# Substitutions in a minibinder against ribosomal protein bS6

The target was the small ribosomal subunit protein bS6 from Thermotogae: MSEKRIYETMFIVSPELPDEAREAIAEKVKRYIEERVEGTIEQFDRWGMRKLAYRVRKGFTEGDYTVVLFRADPEKVNSLERLYNITPEIFRWQTFRREDLEKEEKKARKKAAEAVVTEVIETPQAEEQNEKSGVSSEISQKTTTEPSVEE

The starting design was a 93-residue helical minibinder: GELLKRIVLELIDRFKKYIKPENVKELKALVRSMKDYKSEQEAYRRIADVFGNVPDPDKVKKELMEFFKKYGKELGRLQYILAMQFGLPINNQ

In silico complex, binder last:
């Protein structure tokens, strides 16, 4: 098991391209992350066309933003920067390690492990192989029933 | 969570002289309502929209650099959203 880090990358695509072409560029970056960076995409958020407060080269006053949250080996993440450098339609970009999310995940994992230990102590298990917790409790951890109320 | 909200609210207060009062009120309400990734994203998108339309971007850019020196690490992704929007130094090679 290789230890992966959480990264977030944001890039801005030229406003001169039609929407379909801008979408294709964003998909190219997504596939590159999956295939060449060997990363796992957690979130892929097209923010869309947005105004820039400051003119960049060529005088652009807007650009098409995309934000991607992914997990990857630190040694492979550098290849993403190389893609950006050779993709002229992407005129701004930044990749950022999300240590805060890594810490939150570590805390949640530790808390879950402690909860499991507590359950094991309370349930004397003589026959663990086939019936771990009895068939009757298939739902005890379903705490987020989506109550999406529609009118 | 709460520390981030306080710092983002401070950002909005520090820059309110460049922003219409109704937008300041809206942004603060969005920040106070942040509770998860989605609501944080909505607030940050709206902050980016408002800051992208400031009438004096050169002054705002300069003051953002000073704000980031003090609070940049705590701002996280909002820092680089605004940095990209204002042409501040970013990791381009």
């Amino acid at each position: 098991m290789s230890e992966k880090r959480i990264y977030e990358t944001m890039f801005i695509v030229s406003p001169e391209l039609p929407d379909e072409a801008r979408e294709a560029i964003a998909e190219k970056v997504k596939r590159y992350i999956e295939e060449r960076v060997e990363g796992t995409i957690e979130q892929f958020d097209r923010w869309g066309m947005r105004k820039l407060a400051y003119r960049v080269r060529k005088g652009f006053t807007e650009g098409d933003y995309t934000v991607v949250l992914f997990r990857a080996d630190p040694e492979k993440v550098n290849s993403l920067e190389r893609l950006y450098n050779i993709t002229p339609e992407i005129f701004r970009w930044q990749t950022f390690r999300r240590e805060d999310l890594e810490k939150e995940e570590k805390k949640a994992r530790k808390k879950a492990a402690e909860a499991v230990v507590t359950e094991v102590i309370e349930t004397p298990q003589a026959e663990e192989q086939n019936e771990k917790s009895g068939v009757s409790s298939e739902i005890s951890q379903k705490t987020t029933t989506e109550p999406s109320v529609e009118e | 969570g709460e520390l981030l909200k306080r710092i983002v609210l401070e950002l909005i207060d520090r820059f309110k002289k460049y922003i219409k009062p109704e937008n300041v009120k809206e942004l603060k309400a969005l920040v106070r309502s942040m509770k998860d990734y989605k609501s944080e994203q909505e607030a940050y998108r709206r902050i980016a929209d408002v800051f992208g339309n400031v009438p004096d971007p050169d002054k705002v850019k300069k003051e953002l650099m000073e704000f980031f020196k003090k609070y940049g690490k705590e701002l996280g992704r909002l820092q680089y959203i605004l940095a990209m929007q204002f042409g501040l130094p970013i990791n381009n090679q």

The site lay across the target's β-sheet and adjoining loops. The strands presented hydrophobic side chains, including M10, I12, W47 and F96, among charged ones such as E8, D45 and R92, while the loop around A53 offered exposed backbone. Binder helices 3 and 5 lay against the sheet, and helices 4 and 5 met the loop.

All structures and effects on binding came from a prediction model and its assessment of the interface, not from measurement. Each variant was compared with the parent sequence, meaning the best design up to that point.

## The rim of the site and the binder's loops

The first variant was Q41→F + L88→K + I90→N. Binder Q41 had hydrogen-bonded to target D45, L88 had grazed target R92, and I90 had rested on target Q94. Predicted binding was reduced, and the binder could not be placed reliably. Losing a hydrogen bond along with hydrophobic loop residues may have been responsible, but the effects could not be separated.

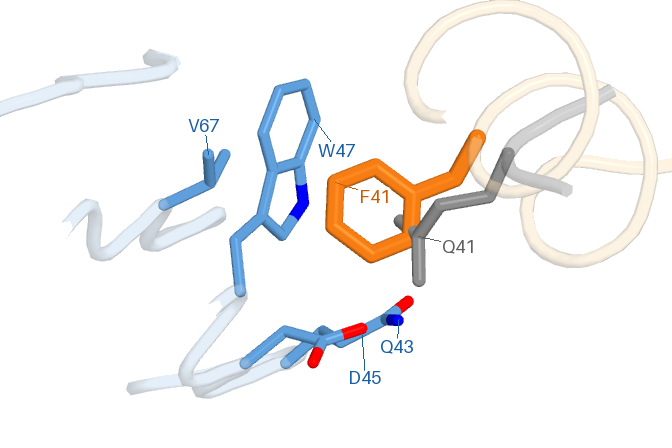
Q41→F, with the old side chain in gray, the new one in orange, and target Q43, D45, W47 and V67 in blue. The close-ups each come from a single predicted structure, whose polar contacts are dashed; the discussion ignores those that don't recur across predictions.

I19→L altered a binder loop residue that had no persistent contact with the target. Predicted binding was unchanged. Leucine also stayed off the target, as expected of a conservative exchange away from the interface.

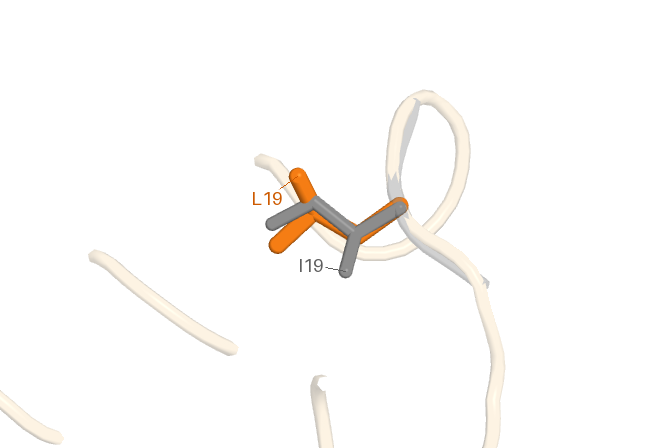
I19→L, with the old binder overlaid on the new pose and no target residue near enough to draw.

In D49→L + K61→H + G87→D, the original residues had formed a salt bridge with target R50, leaned on target Y54 and brushed target R92, respectively. The variant ranked level with the parent sequence. Binder L49 and H61 lay against the same partners and D87 paired with target R92, while binder Q85 lost its hydrogen bond to the target K51 backbone. One salt bridge may have made up for the other.

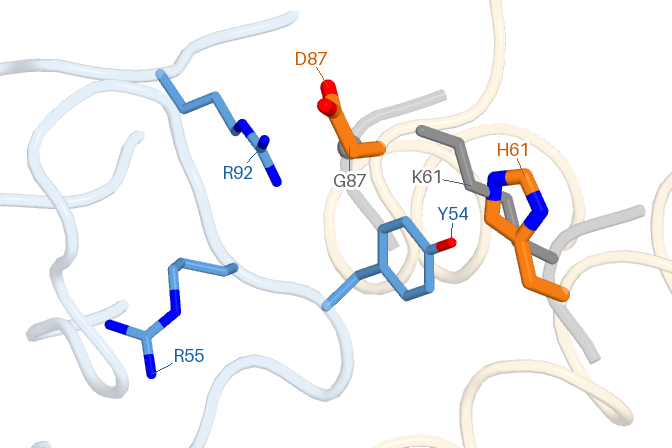
G87→D and K61→H beside target Y54, R55 and R92.

G87→S changed only the glycine at the edge of target R92. It made no appreciable difference to predicted binding. The serine hydrogen-bonded to that arginine, but polar contacts at a rim compete with water, which may be why neither serine nor aspartate brought an evident gain.

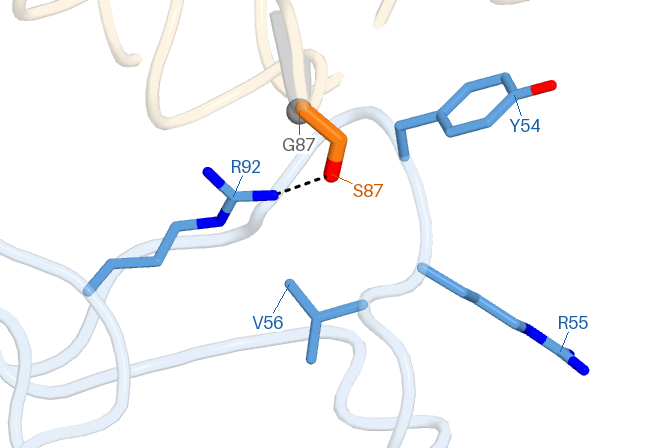
G87→S near target Y54, R55, V56 and R92.

Near the binder's C-terminus, N92→F replaced an asparagine with no regular partner on the target. The ranking stayed about where it was. Phenylalanine found no partner either, so its extra hydrophobic surface apparently went unused.

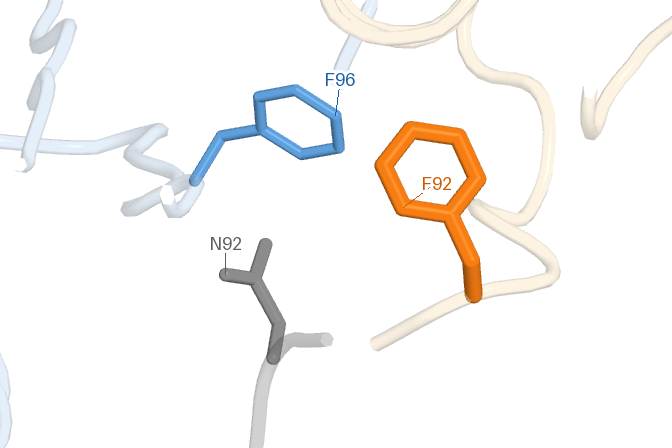
N92→F and target F96, with the old binder superposed on the new pose.

## The sheet face and the adjoining loop

I7→T + K61→A + M84→F reached the middle of the site. Binder I7 had been clear of the target, K61 had touched target Y54, and M84 had nestled among target M10, I12, R92 and W93. Predicted binding held steady. Phenylalanine kept the methionine's neighbours, while binder T7 and A61 made no lasting contact. The patch seemed to accept either large hydrophobic residue, and the lysine contact looked dispensable.

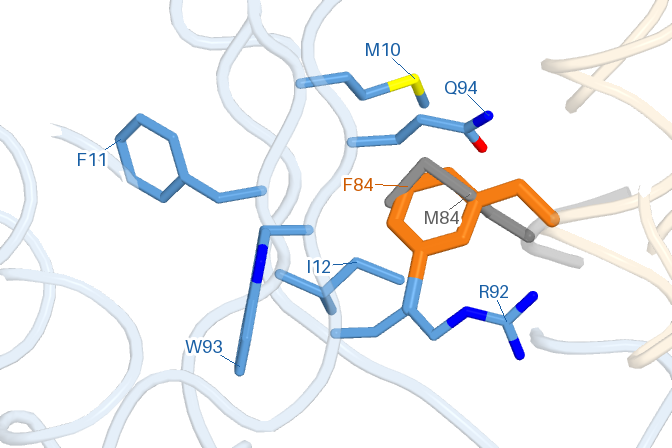
M84→F among target M10, F11, I12, R92, W93 and Q94.

Next came R45→Y + G52→A + N91→R. Binder R45 had lain against target W47 and the like-charged R50, G52 had skimmed target K51 to A53, and N91 had lacked a partner. This variant ranked neither higher nor lower. The tyrosine kept the packing and hydrogen-bonded to target W47, the alanine met target K51, and binder R91 stayed free. Binder M84 also reached target F11. The contacts did not explain why these apparent gains had no net effect.

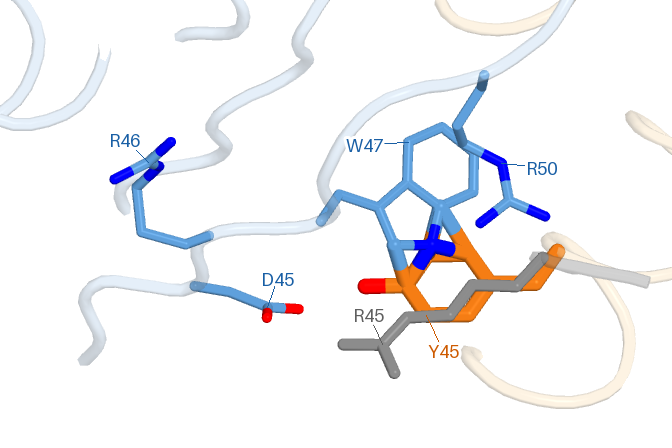
R45→Y alongside target D45, R46, W47 and R50.

Q41→W + G52→F + Q85→F replaced the glutamine bonded to target D45, the glycine beside the target loop, and a glutamine closely engaged with that loop. Binder Q85 had touched target L52 and hydrogen-bonded to the backbone of target K51, A53 and Y54, the last two through its own main chain. The result was inferior by the score.

Binder W41 lay on target D45 and W47, and F52 on target L52 and A53. Binder F85 met target M10, W47 and Y65 without the loop hydrogen bonds, and binder Y80 left target Q94. Added packing probably failed to repay the lost backbone pairing, although no substitution was tested alone.

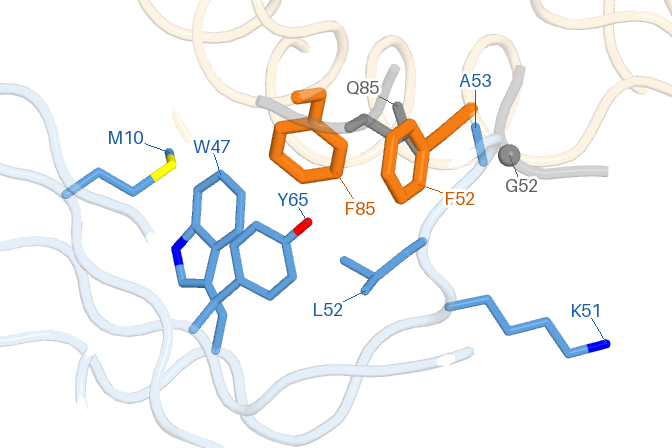
Q85→F and G52→F with target M10, W47, K51, L52, A53 and Y65.

R45→P put proline into helix 3 in place of the arginine that lay against target W47 and R50. Predicted binding was essentially the same. Proline retained the tryptophan contact, and binder M84 again reached target F11. Proline usually strains a helix, so its tolerance suggested that the arginine side chain contributed little on balance.

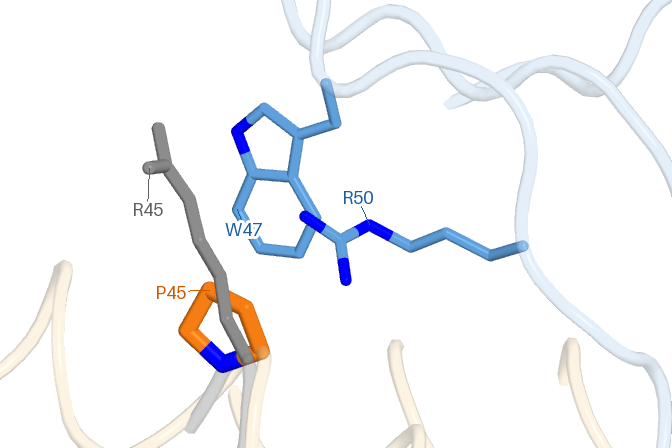
R45→P near target W47 and R50, with the old binder overlaid on the new pose.

D49→N + G52→Y + Q85→R changed the salt-bridge partner of target R50 together with the same glycine and glutamine at the target loop. Predicted binding was sharply reduced, and no dependable pose emerged from which to read contacts. Both variants that paired an aromatic residue at binder position 52 with loss of Q85 had now ranked lower, suggesting crowding at the loop, lost backbone bonds, or both.

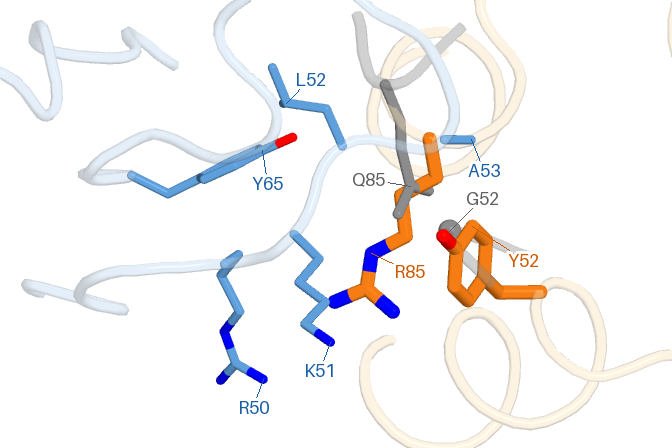
Q85→R and G52→Y with target R50, K51, L52, A53 and Y65.

On its own, D49→K reversed the charge that had paired with target R50. The variant was comparable to the parent sequence. Lysine made only glancing contact with the arginine, and binder M84 gained a backbone hydrogen bond to target Y54. The salt bridge thus seemed expendable, and an unlikely sole cause of the preceding drop.

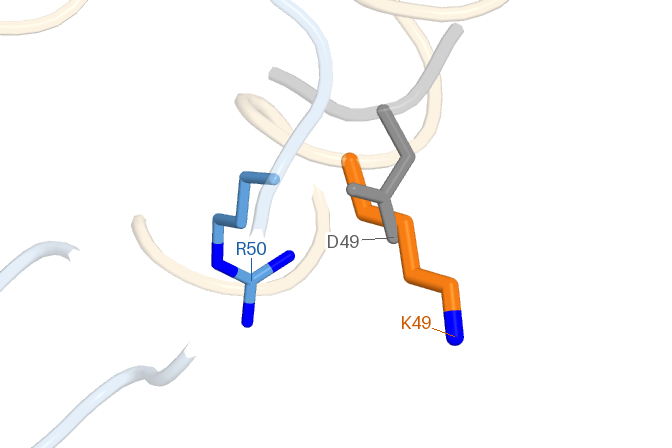
D49→K opposite target R50.

## Helices 3 and 4 and their neighbours

Y37→H + K61→R + N91→Y replaced a tyrosine that had touched target Q43 and hydrogen-bonded to target D45, the lysine on target Y54, and an unengaged asparagine. Predicted binding improved, and this variant became the parent sequence. The pose shifted, leaving binder H37 just within reach of target R98, R61 on target Y54, and Y91 without a stable partner. These contacts offered no clear reason for the gain.

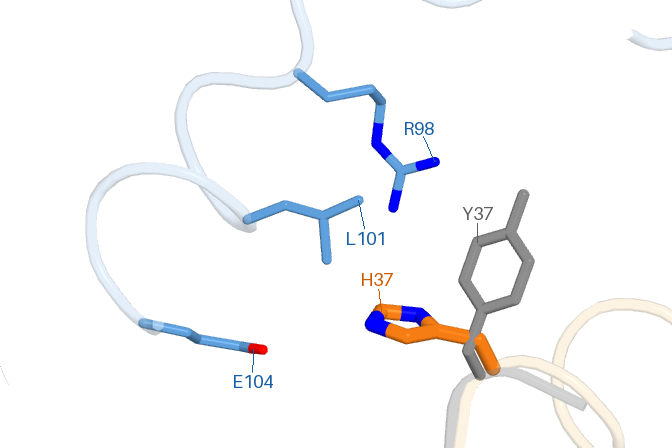
Y37→H with target R98, L101 and E104, the old binder superposed on the new pose.

H37→Y restored tyrosine where histidine had only grazed target R98. It ranked higher and was carried forward. The tyrosine hydrogen-bonded to target E8 and lay against target Q43 and L69. Binder R77 shifted its packing from target E8 to R98, and M84 added target F11. The longer aromatic side chain probably reached the sheet better, which implied that the previous gain had come from K61→R, N91→Y or both.

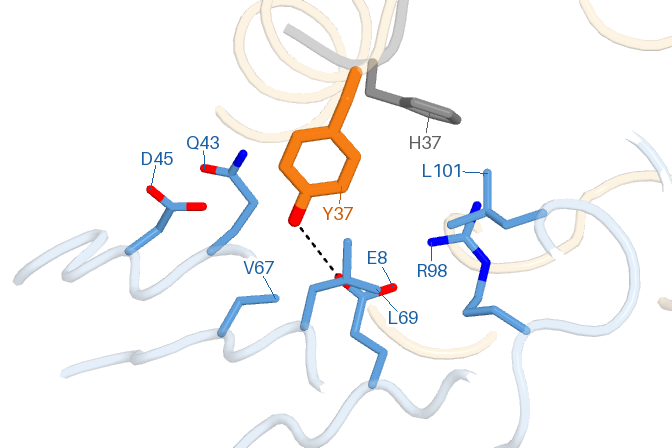
H37→Y among target E8, Q43, D45, L69 and R98.

In Q41→M + R61→A + Y71→H, the glutamine had bonded to target D45 and pressed against it and target W47. The arginine had rested on target Y54, and the tyrosine had been outside the interface. The variant ranked far lower. Binder M41 contacted target W47 and V67, A61 scarcely reached target R55, and H71 stayed clear, while Y37 picked up a bond to target D45. Losing the polar amide at position 41 was a plausible cause, though the other substitutions could have contributed.

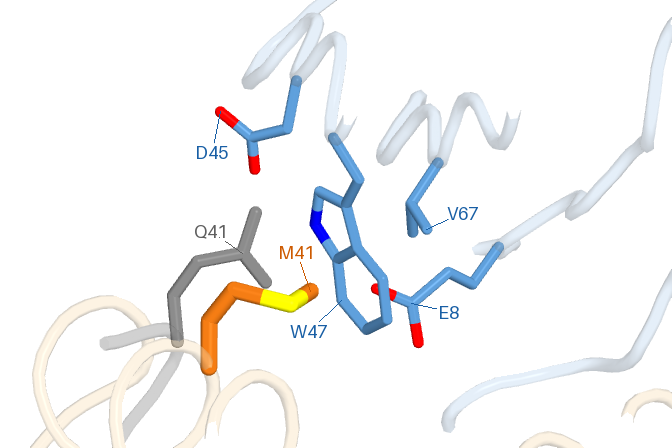
Q41→M beside target E8, D45, W47 and V67.

Y37→T shortened the residue that had bonded to target E8 and covered target Q43 and L69. The substitution was predicted to impair binding. Threonine merely brushed target L101, and binder Q41 lost its packing against target D45 and W47. Like histidine, threonine was probably too short to hold this part of the helix on the sheet.

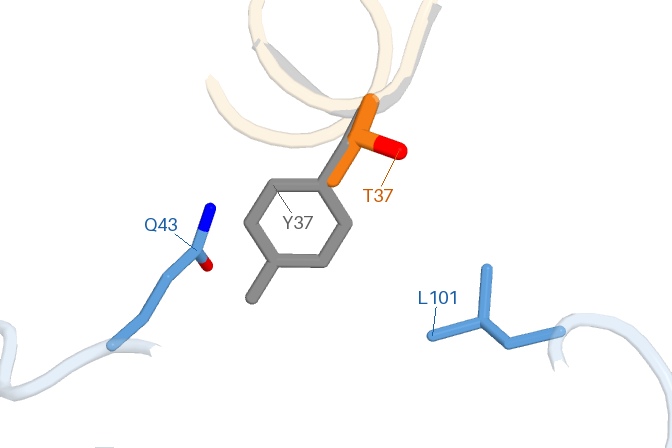
Y37→T with target Q43 and L101, the old binder overlaid on the new pose.

A48→Q + P57→K + R61→A changed an alanine that had hardly reached target W47, a proline on target A53, and the arginine on target Y54. Predicted binding was greatly improved, and all three substitutions entered the parent sequence.

Binder Q48 fitted against target W47, R50 and Y65, hydrogen-bonding to the last two. Binder K57 stayed on target A53, A61 met target R55, and N53 and Q85 gained packing on target K51 and L52, respectively. Binder Y37 traded target E8 and L69 for a bond to target D45. Glutamine filling space left by alanine was the likeliest explanation, but it was not isolated. The presence of R61→A here also made that substitution a weaker suspect for the earlier large loss.

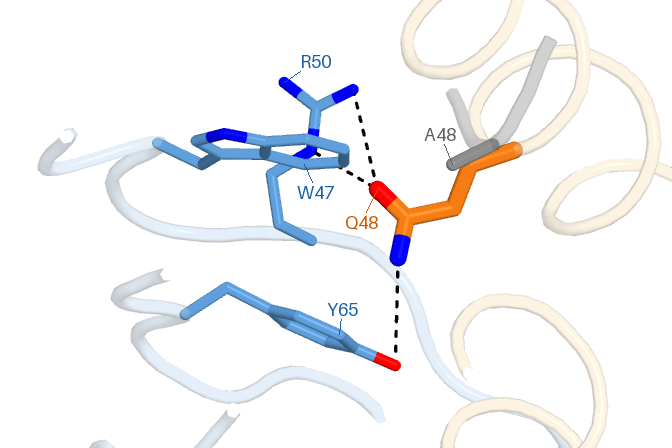
A48→Q among target W47, R50 and Y65.

## Contacts around target W47 and A53

Q41→F + N53→D + K57→F followed. By then binder Q41 hydrogen-bonded to both target D45 and W47, N53 bonded to target K51, and K57 touched target A53. The variant ranked below the parent sequence. Binder F41 kept its neighbours but lost the hydrogen bonds, D53 formed a salt bridge with target K51, and F57 covered target L52 and A53. Binder F86 left target A53, while M84 gained target Y65. Every variant lacking Q41 had ranked lower, which pointed to its amide, although other substitutions were always present.

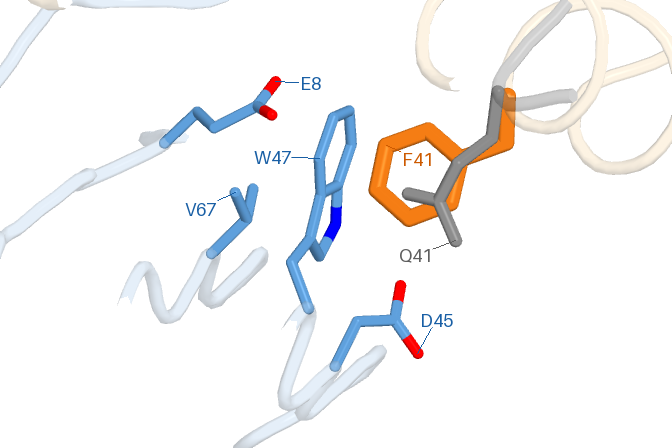
Q41→F near target E8, D45, W47 and V67.

R45→M + Q85→M + F86→Y replaced the arginine beside target W47 and R50, the glutamine bonded to the target loop, and a phenylalanine on target A53. Predicted binding was about unchanged. Binder M45 lay on target W47 and R50, and M85 lost the bonds to target K51 and Y65 but kept main-chain pairing with target A53. Binder Y86 and K57 both gained target Y54, while Y37, Q48 and M84 gave up some sheet contacts. Glutamine at 85 therefore seemed replaceable here, perhaps because methionine, unlike phenylalanine, preserved backbone pairing.

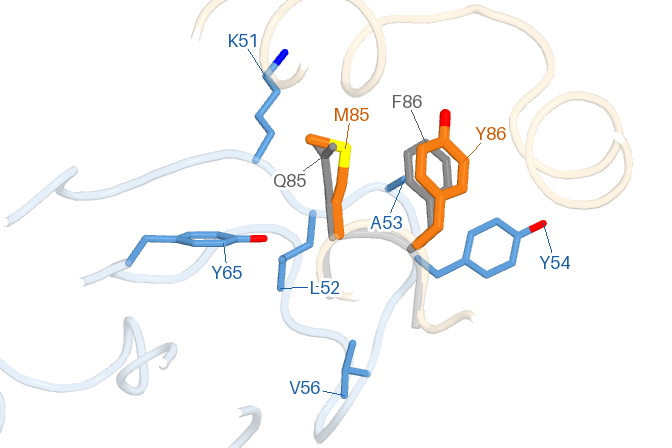
Q85→M and F86→Y along target K51, L52, A53, Y54, V56 and Y65.

## The interface as a whole

The best design carried A48→Q + P57→K + K61→A + N91→Y relative to the start. It ranked far higher than the starting design, and its interface was predicted with confidence.

Its sequence was: GELLKRIVLELIDRFKKYIKPENVKELKALVRSMKDYKSEQEAYRRIQDVFGNVPDKDKVAKELMEFFKKYGKELGRLQYILAMQFGLPIYNQ

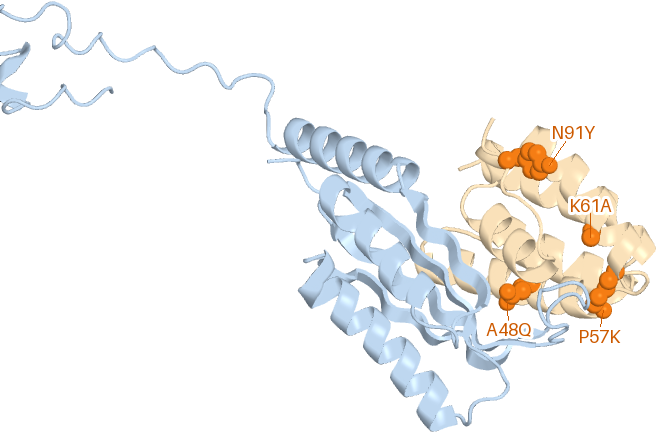
The final complex, with the target in pale blue, the binder in pale orange, and side chains that differ from the start as orange spheres.

The predictions favored a binder whose helix 3 met the sheet with side chains able both to pack and to hydrogen-bond. That meant tyrosine at 37 near target Q43 and D45, glutamine at 41 against target D45 and W47, and glutamine at 48 among target W47, R50 and Y65. Only the tyrosine preference was established by single substitutions. On helix 5, binder Y80, I81 and M84 covered the hydrophobic patch around target M10, with phenylalanine also tolerated at 84. Binder positions 80 and 81 were never varied, nor was R77, which paired with target E8. Position 85 appeared to suit a flexible, uncharged residue that left its backbone paired with target A53.

The predictions argued against shorter residues at binder position 37 and, less directly, against hydrophobic replacements at 41 or an aromatic residue at 52 combined with phenylalanine or arginine at 85. They showed no evident reward for adjusting charges near target R50, adding polar contacts to target R92, or making lone substitutions that did not reach the target.